Interviewer: The site centres on a tryptophan, right beside the catalytic cysteines of a bacterial thioredoxin. The target sequence is MSEEKGSVEPRVLSQENFEETINGSKPVLVDFFATWCGPCQMMLPVLHDIAKDEAENSFVVGALNIDDAPDIAAKYGVMSVPSFLVFKDGKEVARMMGAMPKEMLVEKVKSAIK

The starting design, a 90-residue minibinder, is ESEEEKLMKKALKFPGAVMDISLHRKMKKIFLELLEENDDEEEVLEKFEKKIKPILKENFGKDEELFDVYFEWQVFYFREKAEKYFKKRR

Backbone model:
């Protein structure tokens, strides 16, 4: 069963499902964000578009609110938001910081998971 | 079109923009202290804006348009928090 166009939003990550998610069969793009962060709010529709795009199903899109999971943010040394971390086989393989266009973010993720 | 949507469109002008977590915590501490010291919503917000403006200028003052976006977003965020706080007190 594919995560086709019916999946309309990024996966909500928490302390409970973070480790399971990054250790899954697909690479994972994780958006570390906060609700007080304007640039982060700009990226939410971008992440929704990526999650919906059939061409972007080569990786999972997740979103983690740093205020809901501060221990995870601390573990990965996230000091500013938005921060986009890319995981492959449970290991961080790339990170990017700051709001950016969809095409740039997708290109960076795909390059990192090759 | 909401005020939030207008702020989001304005922020799109700044690719690579980030918000420092420690800076937000500093502003949150200021906000909470003002809530303890003042019983009036408008007074809290007026004092908050006055206190955070120089802090944000110090961190983003070299780019006035970027400063405006950060300042407006912080004011927007904490205004909503003040509204919820004072509604519970009514």
């Amino acid at each position: 069963m594919s995560e086709e166009k019916g999946s309309v939003e990024p996966r909500v990550l928490s302390q409970e499902n973070f480790e399971e998610t990054i250790n899954g069969s697909k690479p994972v793009l994780v958006d570390f964000f906060a609700t007080w962060c304007g640039p982060c709010q700009m990226m939410l529709p971008v992440l929704h578009d990526i999650a919906k795009d059939e061409a972007e199903n080569s990786f999972v899109v997740g979103a983690l609110n740093i205020d809901d999971a501060p221990d995870i943010a601390a573990k990965y040394g996230v000091m500013s938001v938005p921060s986009f971390l890319v995981f492959k086989d449970g290991k961080e393989v790339a990170r990017m910081m700051g709001a950016m266009p969809k095409e740039m973010l997708v290109e960076k993720v795909k390059s990192a998971i090759k | 079109e909401s005020e939030e949507e207008k702020l989001m469109k304005k922020a799109l002008k700044f690719p690579g923009a980030v918000m420092d977590i420690s800076l937000h915590r500093k502003m949150k501490k200021i906000f909470l202290e003002l809530l303890e010291e003042n019983d009036d919503e408008e007074e809290v917000l007026e004092k908050f804006e006055k206190k955070i403006k120089p802090i944000l200028k110090e961190n983003f003052g070299k780019d006035e348009e970027l400063f405006d976006v950060y300042f407006e977003w912080q004011v927007f965020y904490f205004r909503e928090k003040a509204e919820k706080y004072f509604k519970k007190r009514r």

How do they meet?

Designer: That tryptophan, the target's W36, is surrounded by binder residues M19, I21, H24, W73, Q74 and Y77. The binder's stretch from 16 to 21 makes backbone hydrogen bonds to target residues A99, V81 and M79, while its first helix lies against the target's Q41 and M42. All structures and binding effects here are computed, and only experiments could confirm them.

Interviewer: Take that starting binder as the reference. What about M8→H with A11→M, where M8 rests against the target's Q41 and A11 only grazes M42?

Designer: This mutant comes out ahead in the prediction and becomes the reference. H8 lies against M42, and M11 reaches the target's P39 and M42. The longer side chain at 11 plausibly covers hydrophobic surface that alanine leaves open, though either edit could contribute.

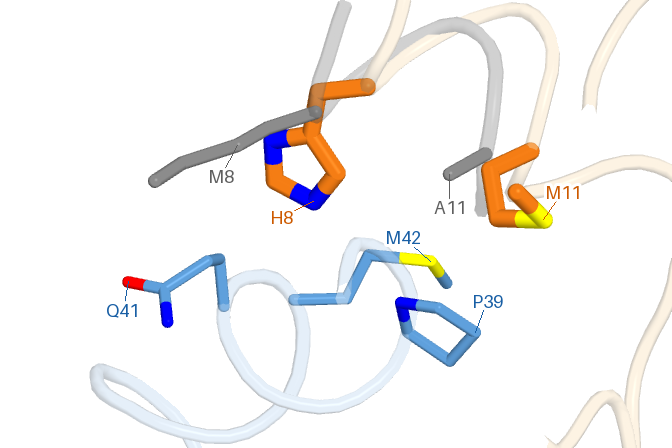
M8→H and A11→M near target P39, Q41 and M42, with old side chains gray, new ones orange and target residues blue. These views use one predicted model apiece and draw its polar contacts as dashes; a bond that most other predictions lack is treated as absent in the text.

Interviewer: Next, L12→A and A17→I. L12 contacts the target's M42, while A17 touches P39 and hydrogen-bonds to the A99 backbone.

Designer: Predicted binding is greatly improved, so both edits join the reference. I17 keeps alanine's contacts, A12 nearly lets go of M42, and M11 now also meets the target's G38. Isoleucine may cover the proline ring better, and the smaller residue at 12 may let the helix settle.

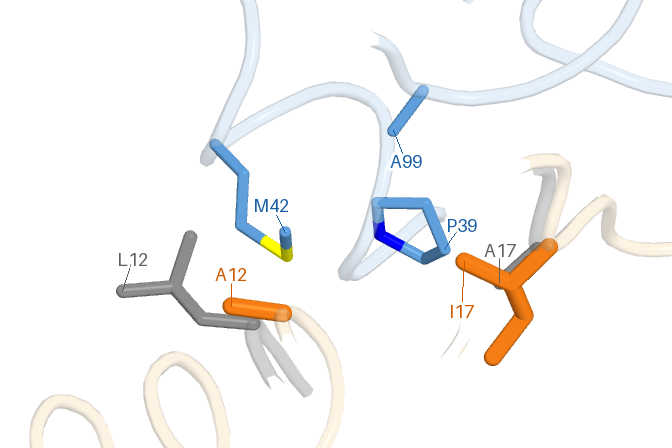
A17→I and L12→A beside target P39, M42 and A99.

Interviewer: M11 now covers the target's G38, P39 and M42, and Y77 leans on W36. What do M11→L and Y77→W do?

Designer: Predicted binding is essentially unchanged, and the reference stays. L11 touches the same residues as methionine. W77 keeps W36 and adds contact with the target's T35, including a hydrogen bond to its backbone. Both edits may be conservative enough to be tolerated, or their effects may cancel.

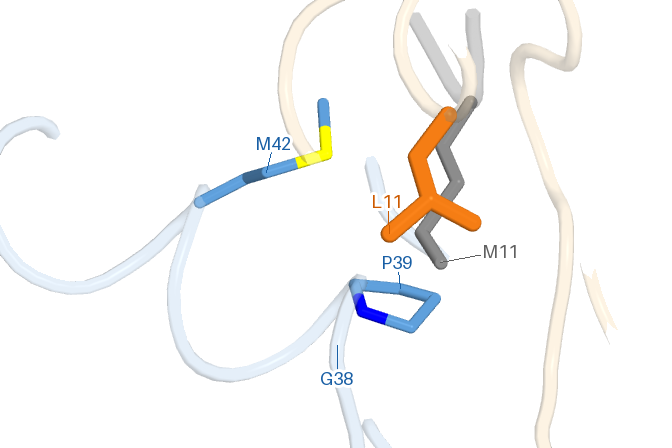
M11→L against target G38, P39 and M42.

Interviewer: And G16→I with I17→T? Both old residues bond to the target's A99 through the backbone, and I17 also touches P39.

Designer: That pair is expected to hurt badly. I16 reaches P39 but loses its A99 bond, while T17 keeps its own and trades P39 for the target's G98. The binder's H8 also leaves M42. Glycine may allow a loop shape that branched isoleucine resists, and threonine offers less hydrophobic surface at 17.

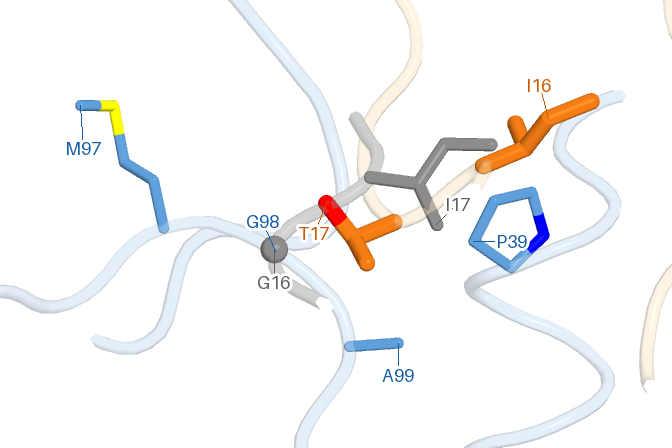
I17→T and G16→I near target P39, M97, G98 and A99.

Interviewer: Consider D20→E and I21→V. D20 skims the target's W36, M79 and S80. I21 nestles among W36, I66 and V78 through V81, with a backbone bond to M79.

Designer: The mutant comes out behind in the prediction. E20 stays as peripheral as aspartate. V21 keeps the bond but touches only W36 and M79, which suggests that losing one carbon leaves this largely hydrophobic pocket underfilled.

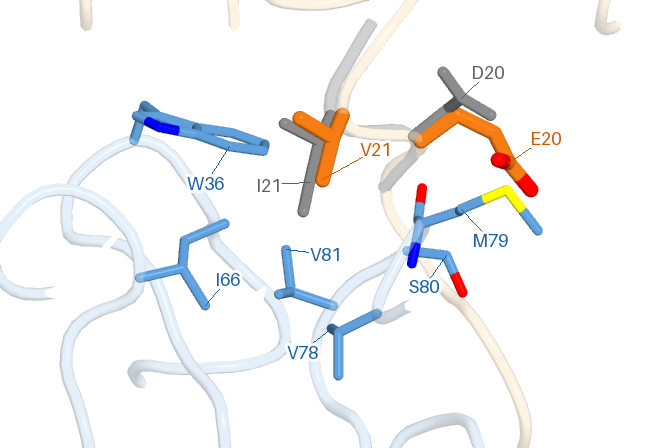
I21→V and D20→E beside target W36, I66 and V78 through V81.

Interviewer: Suppose I21→V, in that same pocket, comes with I17→V, at the residue touching the target's P39 and A99.

Designer: Predicted binding is reduced. V17 retains P39 but loses the A99 hydrogen bond, and V21 reaches only W36, I66 and M79. Neither edit is tested alone, but both mutants with V21 show thinner contact, consistent with the pocket needing isoleucine's reach.

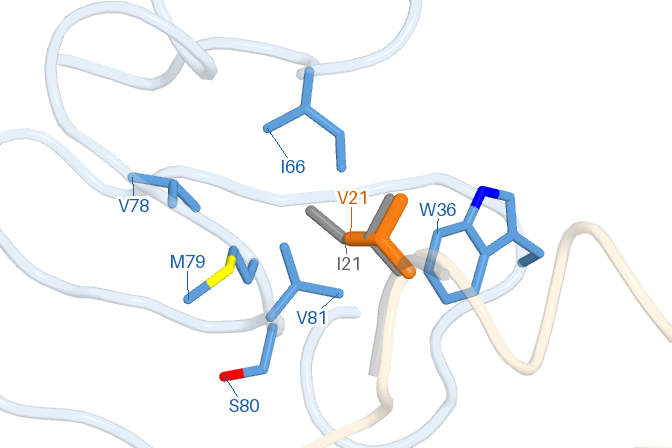
I21→V among target W36, I66 and V78 through V81.

Interviewer: How about M11→S and H24→Y? M11 spans the target's G38, P39 and M42, and H24 flanks W36.

Designer: Together they are expected to hurt. Y24 still meets W36, but S11 merely brushes M42. Elsewhere, the binder's M19 loses W36, and W73 loses both C37 and its bond to the W36 backbone. Serine is probably too small and polar for its patch, although tyrosine's bulk could also disturb the neighbours.

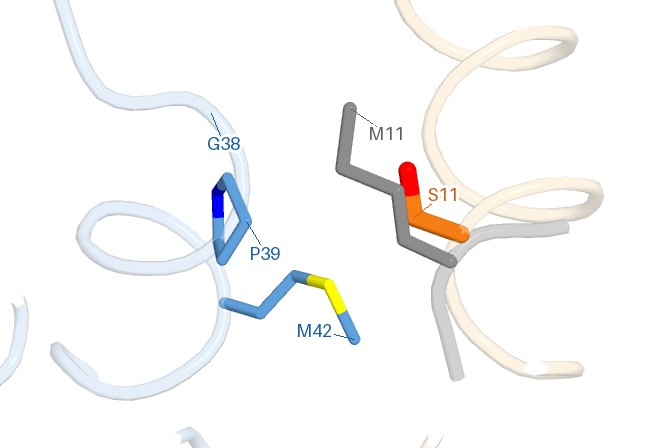
M11→S near target G38, P39 and M42.

Interviewer: Now M11→L, over that same patch, with V18→F. V18 sits against the target's S80, V81 and M97.

Designer: This one falls behind in the prediction. L11 preserves methionine's contacts, whereas F18 keeps only S80. Since L11 also appears in the neutral mutant, suspicion falls on phenylalanine, whose ring may not fit where valine does.

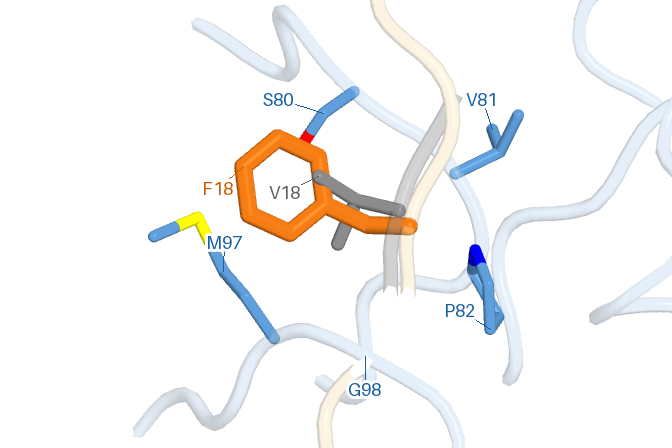
V18→F beside target S80, V81, P82, M97 and G98.

Interviewer: A12 hardly reaches the target's M42, and Y77 rests on W36. What happens with A12→L and Y77→N?

Designer: Predicted binding is reduced. L12 regains M42, but N77 has only a glancing contact with W36. A small polar amide is likely a poor substitute for an aromatic ring beside tryptophan, and restoring leucine may carry its own cost.

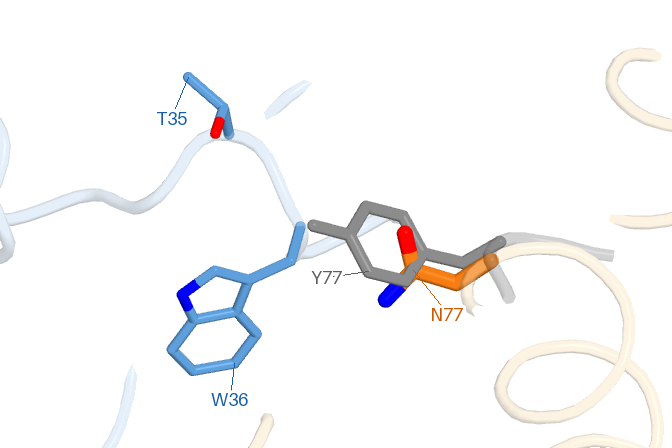
Y77→N near target T35 and W36.

Interviewer: What of H8→S and D20→I? H8 contacts the target's M42, and D20 sits at the fringe of W36, M79 and S80.

Designer: The pair is expected to hurt. S8 still touches M42 and I20 stays at the fringe, so the contacts don't explain the result.

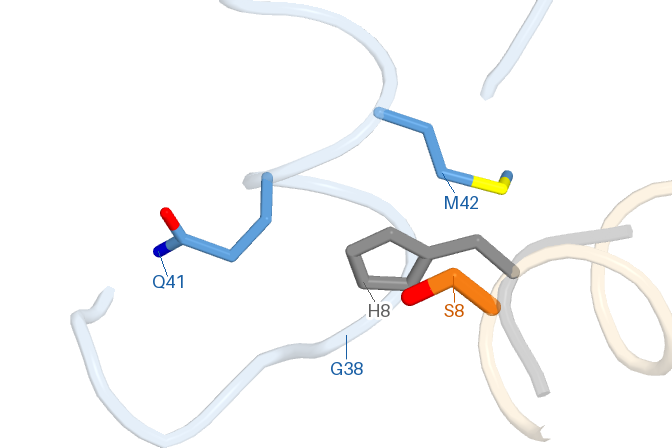
H8→S beside target G38, Q41 and M42.

Interviewer: Then M11→R with P15→Q, replacing the methionine over the target's G38, P39 and M42 and a proline that grazes A99?

Designer: The mutant comes out behind in the prediction. R11 finds no lasting contact. Q15 reaches the target's P101, the binder's F14 picks up M42, and its Q74 bonds to the W36 backbone. However, H8 loses M42, and W73 loses C37 and its W36 bond. The interface seems to shift, perhaps because a charge suits the nonpolar patch poorly or because the loop loses proline's rigidity.

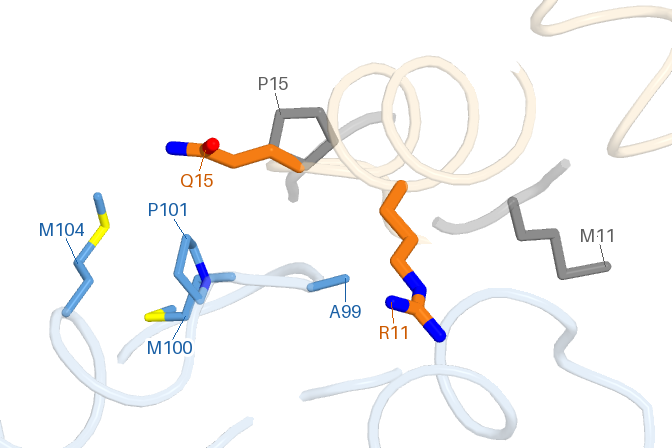
M11→R and P15→Q, with the old binder laid onto the new pose, and target A99, M100, P101 and M104.

Interviewer: And M11→Q with A12→M? M11 covers that patch, while A12 only skims the target's M42.

Designer: Predicted binding is reduced. Q11 holds G38 and P39 but gives up M42, which M12 now touches. Glutamine has roughly methionine's length, so its polar tip may be the problem, along with possible crowding at 12.

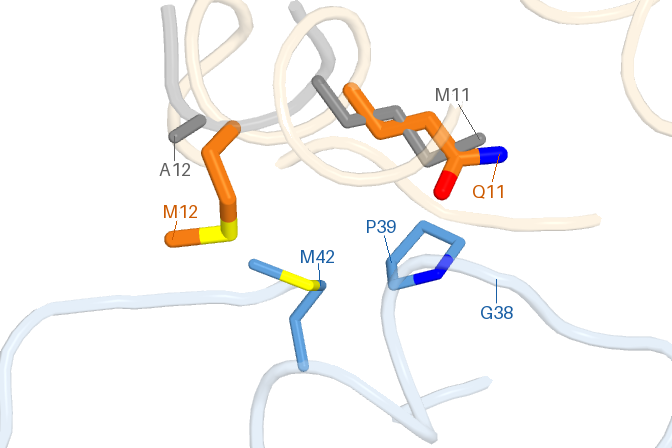
M11→Q and A12→M against target G38, P39 and M42.

Interviewer: What if A12→L is paired with V18→F? A12 is just within reach of the target's M42, and V18 meets S80, V81 and M97.

Designer: That is expected to hurt, and the reference stays. L12 contacts M42, while F18 again loses V81 and M97. The repeated loss supports a poor fit for the ring, and extra contact from position 12 does not make up for it.

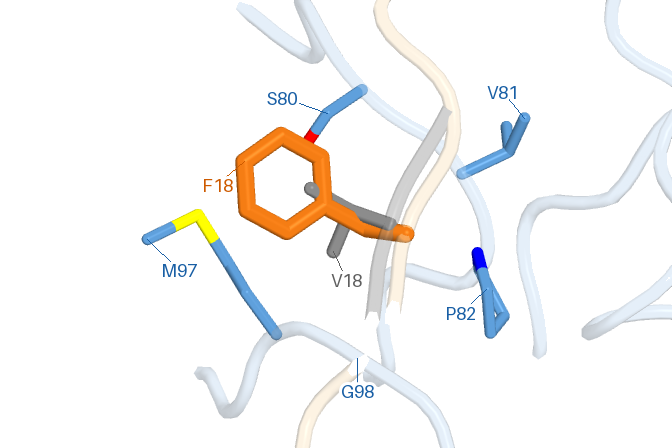
V18→F near target S80, V81, P82, M97 and G98.

Interviewer: E4 has no stable contact with the target, and Y77 lies against its W36. How do E4→K and Y77→W fare?

Designer: Predicted binding is improved, and both edits enter the reference. K4 lightly touches the target's Q41, the binder's H8 gains a hydrogen bond to Q41, and W77 stays on W36. Lysine may help position the first helix. W77 brings no net gain alongside L11, so I can't credit it alone.

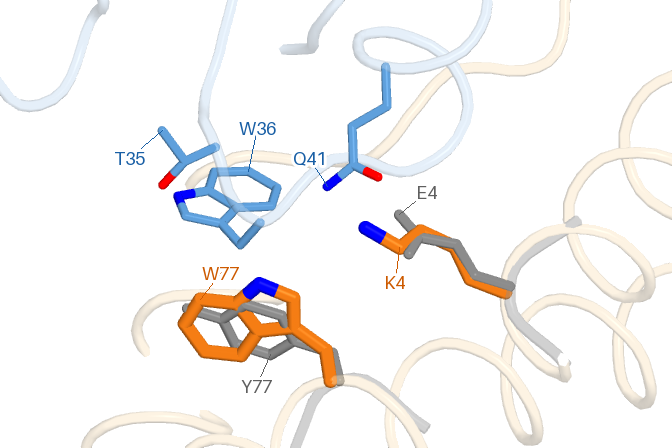
Y77→W and E4→K with target T35, W36 and Q41.

Interviewer: From there, take G16→E and I21→F. G16 bonds to the target's A99 backbone, and I21 fills the pocket of W36, I66 and V78 through V81.

Designer: This mutant comes out far behind in the prediction. E16 and F21 keep their predecessors' contacts, and W77 gains a bond to the target's T35 backbone, while H8 loses its Q41 bond. That hardly explains so large a drop. Strain from replacing glycine, or crowding by the ring, is possible.

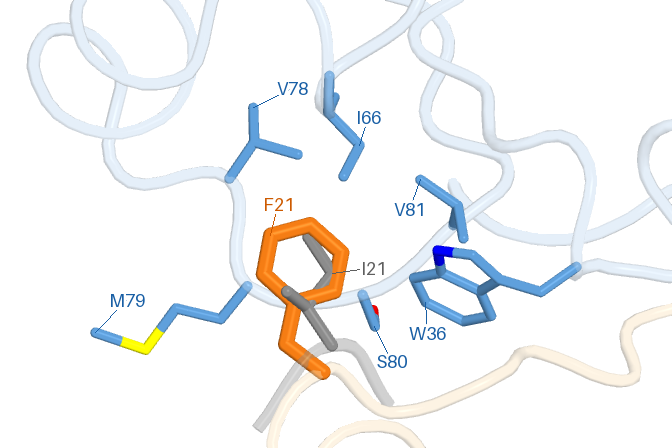
I21→F among target W36, I66 and V78 through V81.

Interviewer: And M19→A with W77→L? M19 touches the target's W36, C37 and P39 and bonds to the V81 backbone. W77 rests on W36.

Designer: Predicted binding is sharply reduced. A19 keeps the bond, W36 and C37 but loses P39, and L77 still touches W36. The binder's H8 loses its Q41 bond, I21 loses V81, and W73 loses its W36 bond. Shrinking two side chains around the target's tryptophan probably loosens the whole interface.

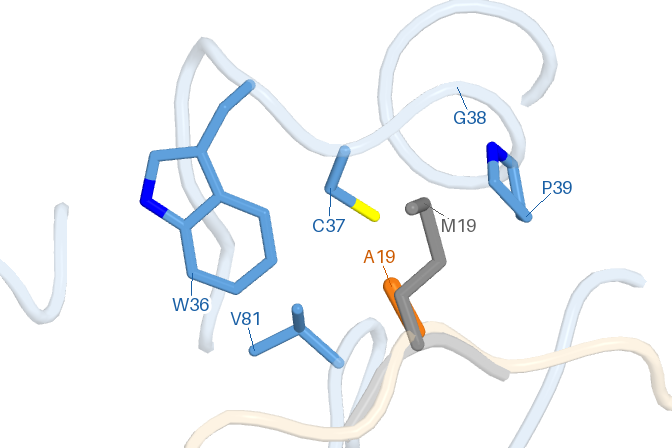
M19→A beside target W36, C37, G38, P39 and V81.

Interviewer: Which design is best overall?

Designer: The one carrying E4→K, M8→H, A11→M, L12→A, A17→I and Y77→W. It comes out far ahead of the start, with a confidently predicted interface. Its sequence is ESEKEKLHKKMAKFPGIVMDISLHRKMKKIFLELLEENDDEEEVLEKFEKKIKPILKENFGKDEELFDVYFEWQVFWFREKAEKYFKKRR

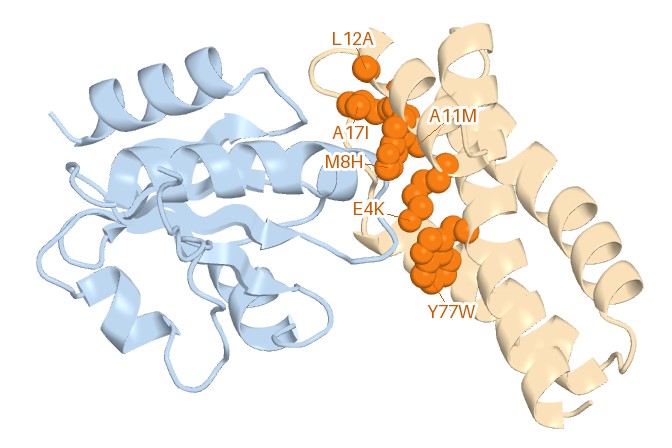
The whole final complex, with the target pale blue, the binder pale orange and side chains that differ from the start as orange spheres.

Interviewer: So what does this target want from a binder?

Designer: The predictions favor a stretch of backbone that hydrogen-bonds to the target's A99, V81 and M79, with closely sized hydrophobic side chains along it. In the binder, that means glycine at 16, isoleucine at 17 against P39, compact valine at 18, long methionine at 19 and isoleucine in the pocket at 21. They also favor enclosing the target's W36 with H24, W73 and an aromatic residue at 77.

On the binder's first helix, they favor methionine, or perhaps leucine, at 11 over the target's G38, P39 and M42, with alanine at 12. H8, accompanied by K4, supplies a hydrogen bond to Q41.

Since the edits come in pairs, individual blame is uncertain. Still, the predictions argue against polar or charged residues at 11, replacing G16, a bulky ring at 18, resizing I21, and shrinking 19 or 77.